Side-chain replacements in a minibinder for a DUF669 domain-containing protein

The target is a DUF669 domain-containing protein with this sequence: MSVEGRELGWDDSIKQDSQNFDPIPEGDYNVTIEKYDRSRSKGEGKLPPCNMAVVYFIVHGSDREITIRENYILHSSLEWKLSELFRGVGLKKEGEELRMDWNALPGKTARAKIGVKPGIKDPSKKFNYIEKLYPKDSDKPAFTPGRF

The starting binder is a 72-residue minibinder: GKKLYNKEEMEILLIKKLKEKGFSEEDIELVLIGFRPFYRIIREKNGGKDITLEELSIDELIEKYYNPANLQ

Modelled complex:
């Protein structure tokens, strides 16, 4: 894909400052799926090369929004992670056999637990990640003191 | 005494040990995908406190989490 944007003229105005790359605090956040891309995993380890979805989550932080991309490998051993995604956005219920519809994801929202992890190449660097997506089928609206 | 580790410190140690064993970055990520929910569950059972590390058996972690079907 081409780089978005345009060449600037010598006298063009600029506004955008350096972005804050520090992780946002761990916690629960509303997220919106911006888009997904179809890709392939490298298959350099125990799993073979597989279809892979790269899903882009906009995390709505109190001070700023960040984008997290998560890889979803389409392999039967990882169905639990695929189910977490589709239950998180309300397209799948617990125990349901679902025919995945990836094109239904953009614009969907979910509640996510956002974590911080070290980088694999450079563990001194820290990155946000989606620790879990809370299922929408368990978010039934019920006001009950002490319910848990 | 036993040394306490937070999640981040344990992940760093695990990454280091897996690299020393020659695992690819893709395989390391697969192991960490399994490790993170496991750590969260144990930490919750430990009252939300960091756990002690008595050197997790890397071979057992690899066996359990290198095959992600065994997760959650």
């Amino acid at each position: 894909m081409s780089v978005e944007g345009r060449e600037l003229g010598w006298d063009d105005s600029i506004k955008q400052d350096s972005q804050n790359f520090d992780p946002i605090p761990e916690g629960d956040y509303n997220v919106t799926i911006e888009k997904y891309d179809r890709s392939r995993s490298k298959g350099e380890g125990k799993l073979p090369p597989c279809n892979m979805a790269v899903v882009y989550f906009i995390v709505h932080g109190s001070d700023r929004e960040i984008t997290i991309r998560e890889n979803y490998i389409l392999h039967s051993s990882l169905e639990w992670k695929l189910s977490e995604l589709f239950r998180g956005v309300g397209l799948k219920k617990e125990g349901e056999e679902l025919r995945m519809d990836w094109n239904a994801l953009p614009g969907k929202t979910a509640r996510a637990k956002i974590g911080v992890k070290p980088g694999i190449k450079d563990p001194s660097k820290k990155f946000n990640y989606i620790e879990k997506l809370y299922p929408k089928d368990s978010d039934k609206p019920a006001f009950t003191p002490g319910r848990f | 005494g036993k040394k306490l580790y937070n999640k981040e410190e344990m992940e760093i140690l695990l990454i280091k040990k897996l690299k020393e064993k020659g695992f690819s970055e893709e395989d390391i990520e697969l192991v960490l995908i399994g490790f993170r929910p496991f750590y969260r569950i144990i930490r919750e059972k430990n009252g939300g406190k960091d756990i002690t590390l008595e050197e997790l058996s890397i071979d057992e972690l690899i066996e359990k989490y290198y095959n992600p079907a065994n997760l959650q």

Every structure and binding outcome here comes from computer prediction, and none has been measured.

Is predicted binding worse or better with D27Q than in the parent, the best design so far? Worse. The binder's Asp27, in helix 2, rests against target Gly45 and hydrogen bonds to the backbone of Lys46. With glutamine, the complex cannot be modelled with confidence. A short, negatively charged side chain may suit this target loop better than a longer, neutral one.

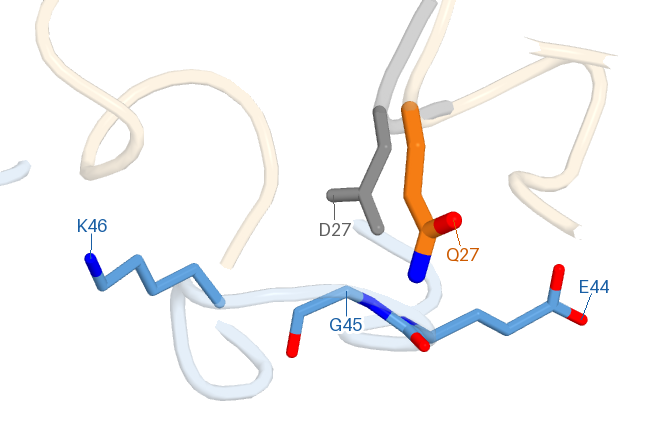
D27Q laid onto the parent's pose near target Glu44, Gly45 and Lys46, with the old side chain gray, the new one orange and the target's residues blue. Dashes in these pictures mark polar contacts in a single prediction; the description keeps to bonds found in a majority of the models.

Is the E26Y variant predicted to come out better, worse or tied? Tied, roughly, so the parent stays. The binder's Glu26, in helix 2, hydrogen bonds to the backbone of target Lys42, Gly43 and Glu44. Tyrosine only grazes Ser41, Lys42, Glu44 and Ile73, and the binder's Asp27 loses its contacts too. These losses do not explain why the prediction holds up.

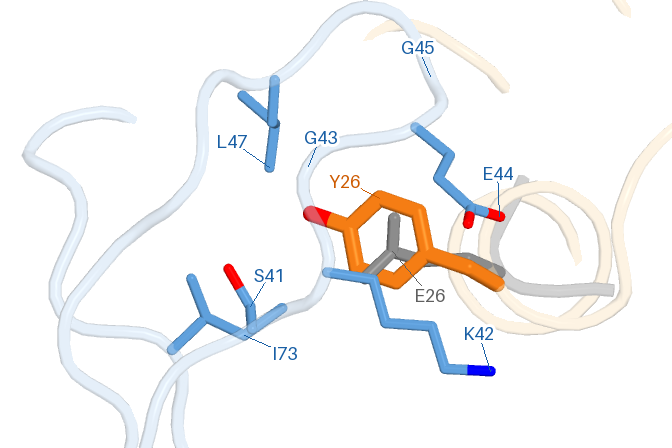
E26Y beside the target's Ser41 to Gly45, Leu47 and Ile73.

Is the I12E variant predicted to bind the target more strongly? No, it appears to bind far more weakly. The binder's Ile12, in helix 1, lies against target Pro118 and Pro123, and the glutamate variant has no reliable pose. Proline rings offer a nonpolar surface and no hydrogen bond donor, so a charge placed against them would probably shed water and get little in return.

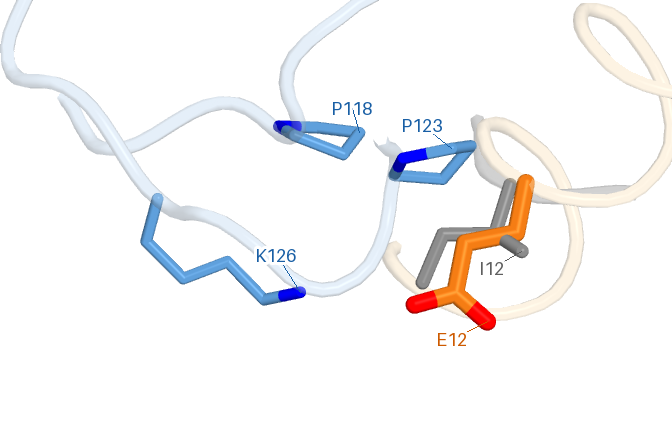
I12E laid onto the parent's pose, with target Pro118, Pro123 and Lys126.

Does E8R favor predicted binding or disfavor it? It disfavors it heavily. The binder's Glu8, in helix 1, lies along target Lys126 and forms a salt bridge with it. The arginine variant's placement is uncertain, but reversing the charge would put two positive groups together, and repulsion is a plausible cause.

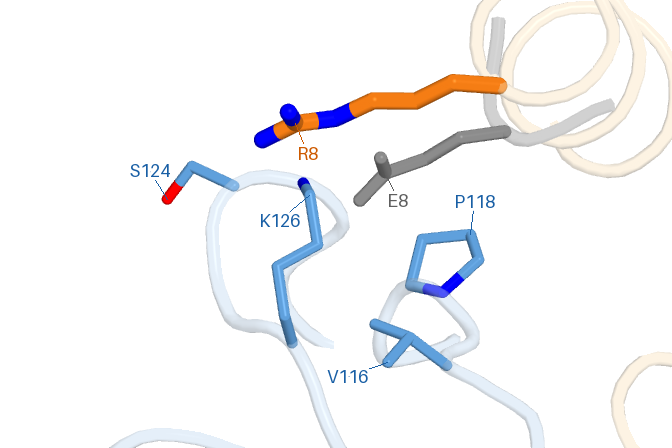
E8R laid onto the parent's pose, with target Val116, Pro118, Ser124 and Lys126.

Is it true that a variant with R36Y and L71E would outperform the parent in predicted binding? No, it would underperform. The binder's Arg36, in helix 2, contacts target Lys117 and Tyr129 despite sharing the lysine's charge, while its Leu71, in the terminal loop, touches target Trp80. The pair removes that like charge but also turns a nonpolar contact into a charged one. No dependable pose emerges, and neither replacement can be singled out.

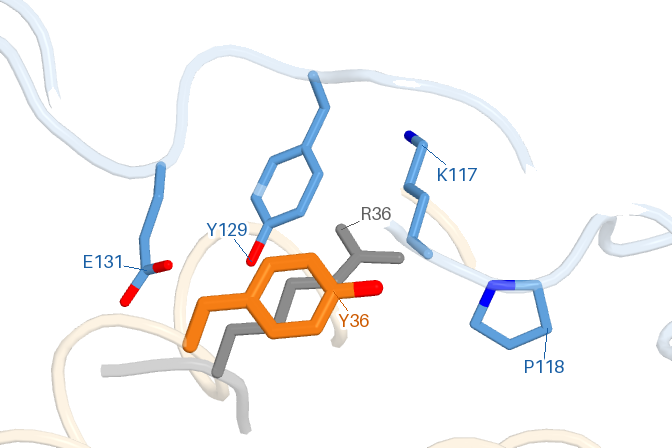
R36Y with target Lys117, Pro118, Tyr129 and Glu131.

How does predicted affinity change with E8L? It rises, and this variant becomes the parent. The binder gives up its salt bridge to target Lys126, but Leu8 still touches that residue and also reaches Lys117 and Pro118. Elsewhere, the binder's Glu26 gains contact with target Gly43, and its Gln72 leaves Trp80. Leucine probably suits the proline ring and the hydrocarbon parts of the lysines. Unlike arginine, it brings no positive charge, and its added packing seems to outweigh the lost ion pair.

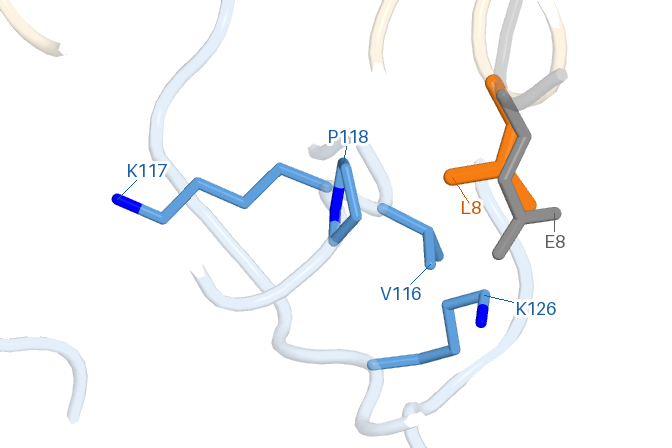
E8L among target Val116, Lys117, Pro118 and Lys126.

Is the target predicted to be bound worse or better with L14I? Better, so the replacement is carried forward. Position 14 in the binder's helix 1 has no lasting contact with the target as either leucine or isoleucine, and the binder's Lys7 loses a hydrogen bond to the backbone of target Val116. The contacts do not account for the gain, which might arise from packing within the binder.

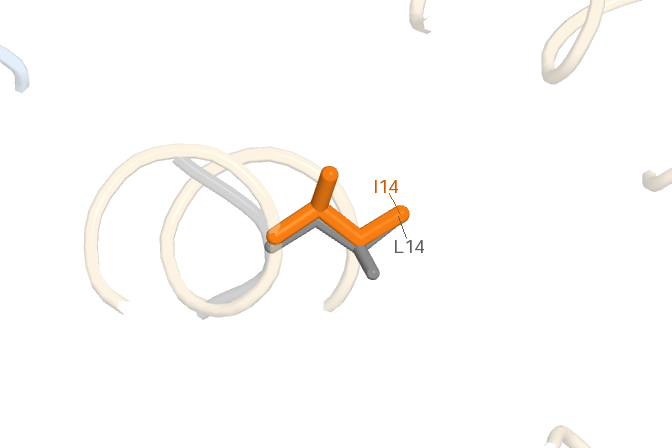
L14I, with no target residue close enough to be drawn.

Which label fits the prediction for G22K with Y66S: better, worse or tie? Better, and both pass into the new parent. Binder position 22, in a loop, stays clear of the target before and after. In helix 3, the binder's Tyr66 leans on target Lys46, which Ser66 hardly reaches. The binder's Asp27 now packs against that lysine, Pro37 meets target Trp80, and Arg40 hydrogen bonds to the backbone of target Glu131, though binder Lys19 and Ile33 lose some packing. Removing the ring may let helix 2 settle differently, but the credit belongs to the pair.

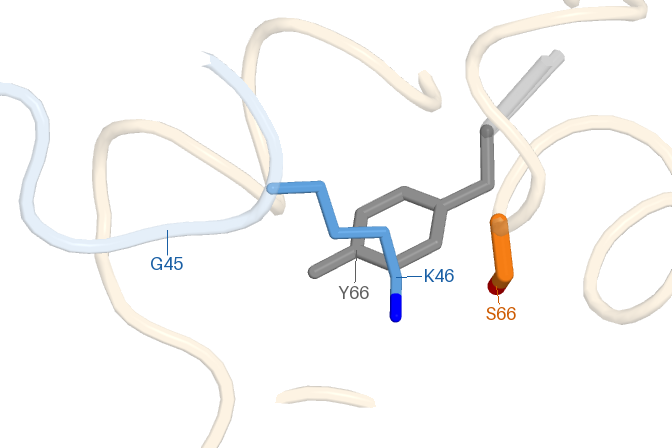
Y66S near target Gly45 and Lys46.

Does the prediction show stronger binding for T52L? No, it shows weaker binding. Neither threonine nor leucine makes steady target contact from this binder loop. Farther away, the binder's Glu29 comes off target Ile120, its Glu26 gains contacts with Lys42, and its Arg40 exchanges the backbone hydrogen bond to Glu131 for a salt bridge. These mixed shifts give no clear reason for the decline.

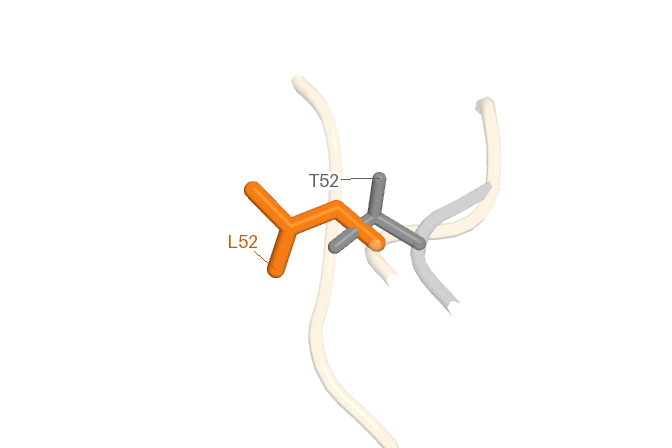
T52L, with no target residue near enough to show.

Do I28L and L71I together favor or disfavor modelled binding? They disfavor it. Binder position 28, in helix 2, touches target Ile120 with either side chain. The binder's Leu71, which in this parent packs against target Leu78 and has a backbone hydrogen bond to Trp80, becomes an isoleucine that only brushes Leu78. Its neighbor Gln72 also leaves target Ser77. A looser binder tail could explain the result, although the change at 28 may contribute.

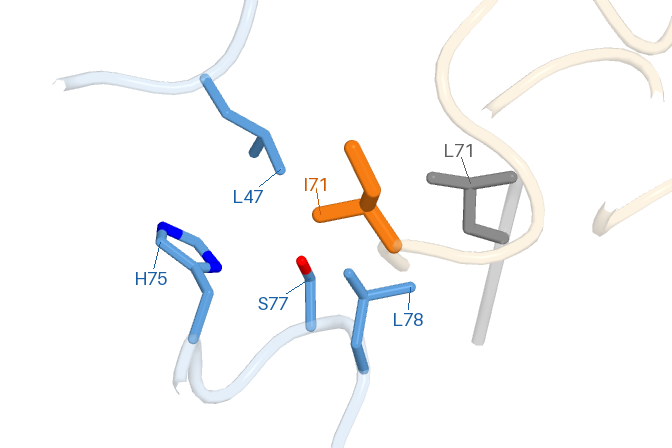
L71I with target Leu47, His75, Ser77 and Leu78.

True or false: is a variant with I12L and I15T expected to outperform the parent? False, it is expected to do far worse. Both positions lie in the binder's helix 1. Leu12 keeps the contacts with target Pro118 and Pro123, but where Ile15 spans target Pro118 and Ile120, Thr15 reaches only Ile120. A smaller, more polar residue probably covers this nonpolar patch poorly, though an effect of the altered shape at 12 cannot be excluded.

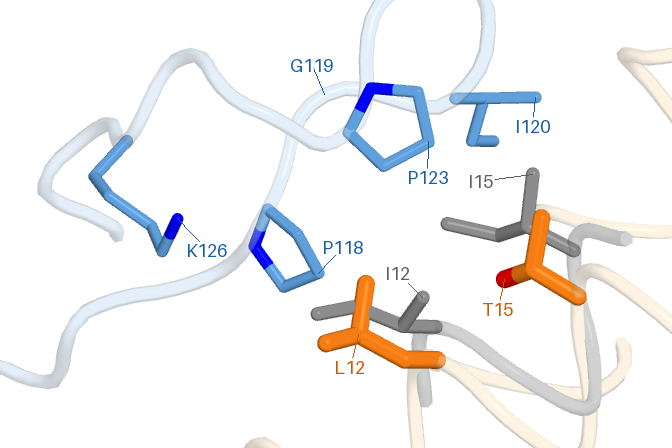
I12L and I15T with target Pro118, Gly119, Ile120, Pro123 and Lys126.

What happens to predicted affinity with D27Y? It falls sharply. The binder's Asp27 touches target Gly45 and Lys46 and hydrogen bonds to the latter's backbone. Tyrosine lies against Glu44 and Gly45 instead, with no such bond. The binder's Ser24 gains a hydrogen bond to target Glu44, while its Glu29 loses contact with Ile120. Together with the glutamine result, this suggests that the loop prefers aspartate's compact, charged group.

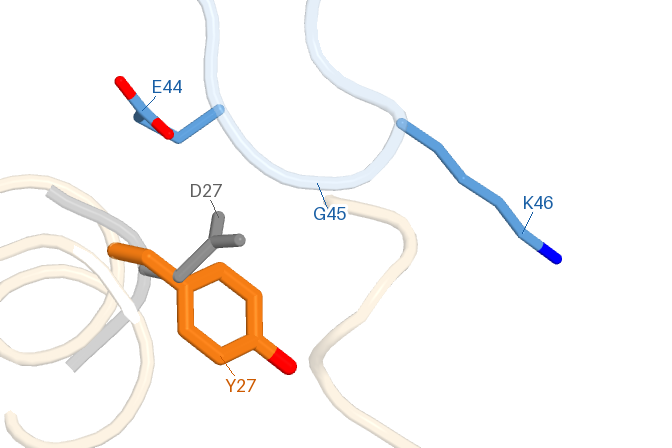
D27Y against target Glu44, Gly45 and Lys46.

Is modelled binding worse or better with K45A? Neither; it is about the same, and the parent is retained. Position 45 in the binder's helix 2 has no regular target contact as lysine or alanine, so the long, charged side chain seems to contribute little to the interface.

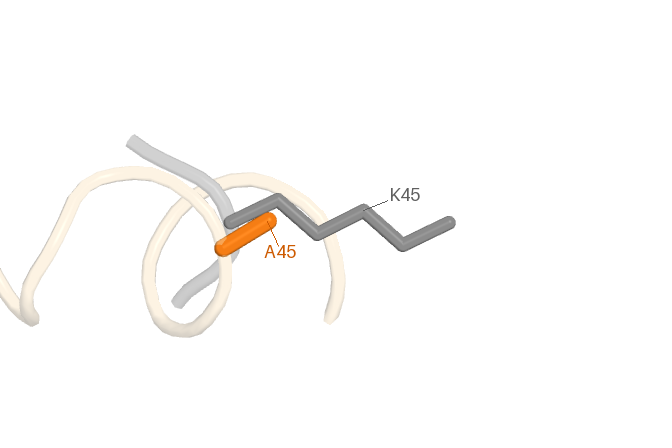
K45A, with no target residue within drawing range.

Does the prediction mark S66F as better, worse or a tie? Worse. Phenylalanine restores the packing against target Lys46 that the binder's Ser66 scarcely provides. However, the binder's Asp27 stops packing on that lysine, its Glu29 leaves target Ile120, and its Arg40 trades the backbone hydrogen bond to Glu131 for a salt bridge. This partly reverses the shifts seen when Tyr66 was removed, suggesting that a ring here competes with Asp27 for the target's lysine.

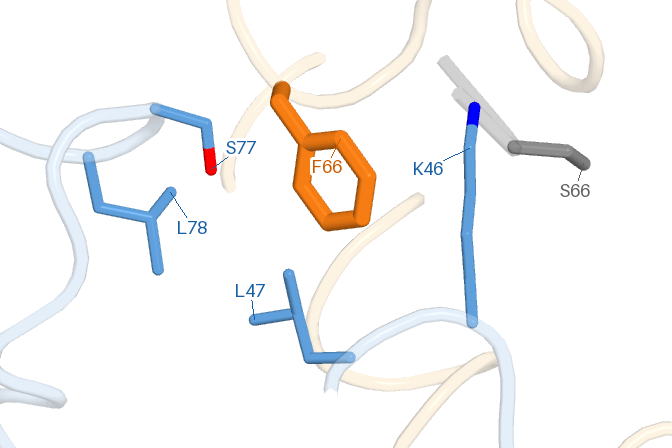
S66F, with the parent laid onto the new pose, near target Lys46, Leu47, Ser77 and Leu78.

Is a variant carrying I15Y and R40L predicted to bind more strongly? No, much more weakly. The binder's Tyr15 retains target Ile120 but loses Pro118, and nearby Lys19 loses its hydrogen bonds to the backbone of target Ile120 and Lys121. In helix 2, the binder's Leu40 touches target Lys113, Glu131 and Lys132. It removes arginine's like charge beside Lys132 but also its hydrogen bond to the Glu131 backbone. The bulky ring may disturb the fit around Ile120, though either replacement could be responsible.

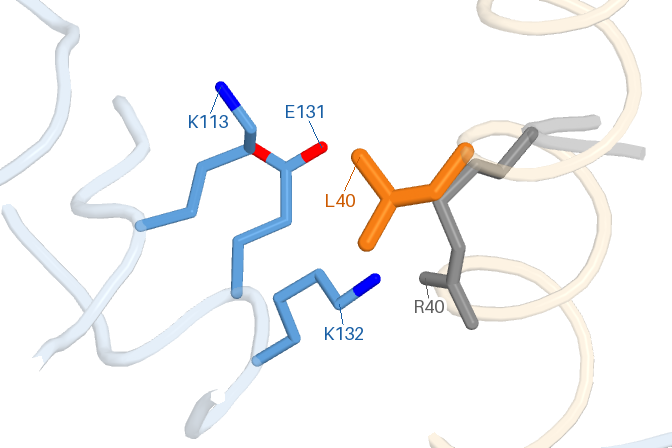
R40L with target Lys113, Glu131 and Lys132.

Does E26S help or hinder predicted binding? It hinders it. The binder's Glu26 hydrogen bonds to the backbone of target Gly43 and Glu44, whereas serine makes no lasting contact, although binder Phe23 now touches target Lys46. Tyrosine also lacked these bonds and tied with an earlier parent, so reaching the loop at all may matter more than the particular bonds.

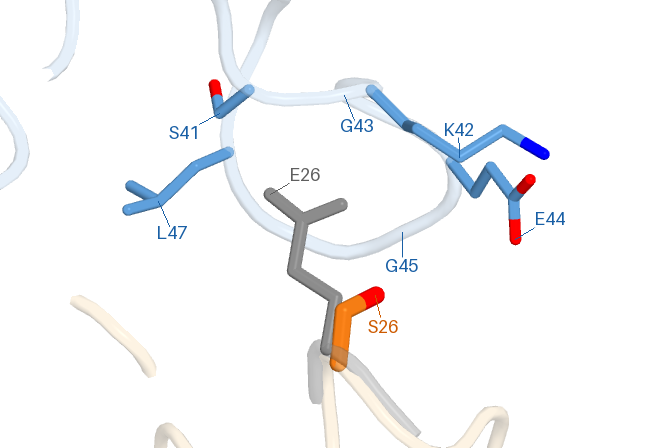
E26S near the target's Ser41 to Gly45 and Leu47.

Is it true that L32I with R40K would beat the parent in predicted binding? No, it would fall far short. In the binder's helix 2, Leu32 touches target Ile120 and Arg40 engages target Glu131 and Lys132, but neither new residue holds a steady contact. The binder's Pro37 also leaves target Trp80, and its Asp27 stops packing against Lys46. Preserving nonpolar character and charge is apparently not enough when the shapes change, though the two effects cannot be separated.

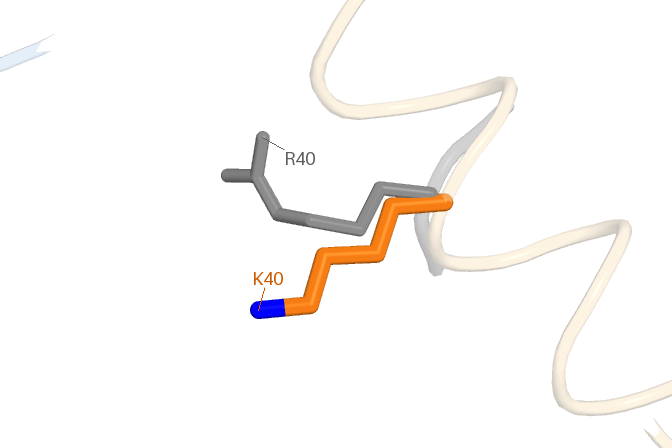
R40K, with the parent laid onto the new pose and no target residue close enough to be drawn.

How does predicted affinity respond to K19Y? It holds roughly steady, so the parent stays. The binder's Lys19, in helix 1, hydrogen bonds to the backbone of target Ile120 and Lys121. Tyrosine keeps a bond to Ile120 and adds packing against it, which may offset the lost bond to Lys121.

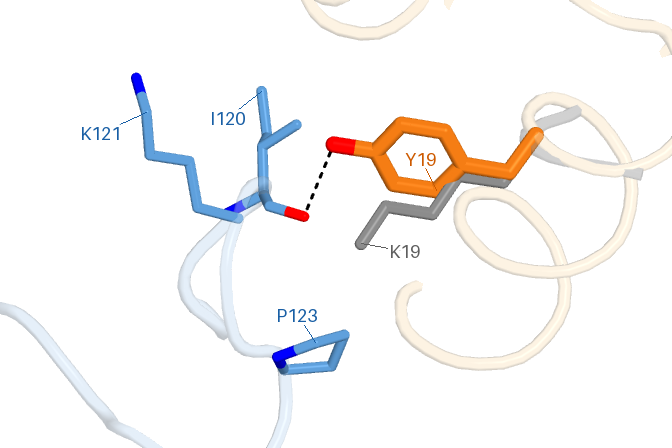
K19Y with target Ile120, Lys121 and Pro123.

The best design overall carries E8L, L14I, G22K and Y66S. It has a confidently modelled interface and is predicted to bind far better than the starting binder. Its sequence is: GKKLYNKLEMEILIIKKLKEKKFSEEDIELVLIGFRPFYRIIREKNGGKDITLEELSIDELIEKYSNPANLQ

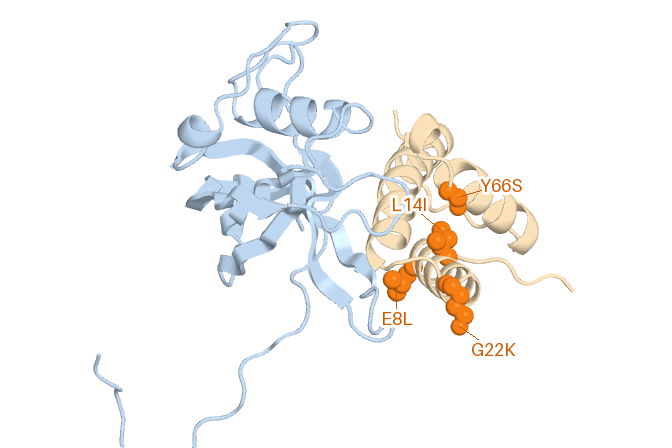
The whole final complex, with the target pale blue, the binder pale orange and the side chains that differ from the start as orange spheres.

For this target, the predictions favor a binder that covers Pro118, Ile120 and Pro123 with well-fitted aliphatic side chains. The binder's Leu8, Ile12, Ile15, Ile28 and Leu32 do this, with Lys19 or a tyrosine hydrogen bonding to the adjacent target backbone. They disfavor arginine at binder position 8, beside target Lys126, and glutamate at 12. The preferences at 15, 28 and 32 rest only on paired replacements.

At the target's Gly43 to Lys46 loop, the predictions favor aspartate at binder position 27, a side chain long enough to reach the loop at 26, and serine over phenylalanine at 66. The binder's Ile33, Pro37 and Leu71 supply nonpolar contacts around target Leu78 and Trp80, while its Arg36 and Arg40 meet target Tyr129 and Glu131. Both arginines sit near target lysines, yet no paired replacement that removes one improves the prediction. Away from the interface, the predictions favor isoleucine over leucine at binder position 14 and threonine over leucine at 52, for reasons the contacts do not reveal.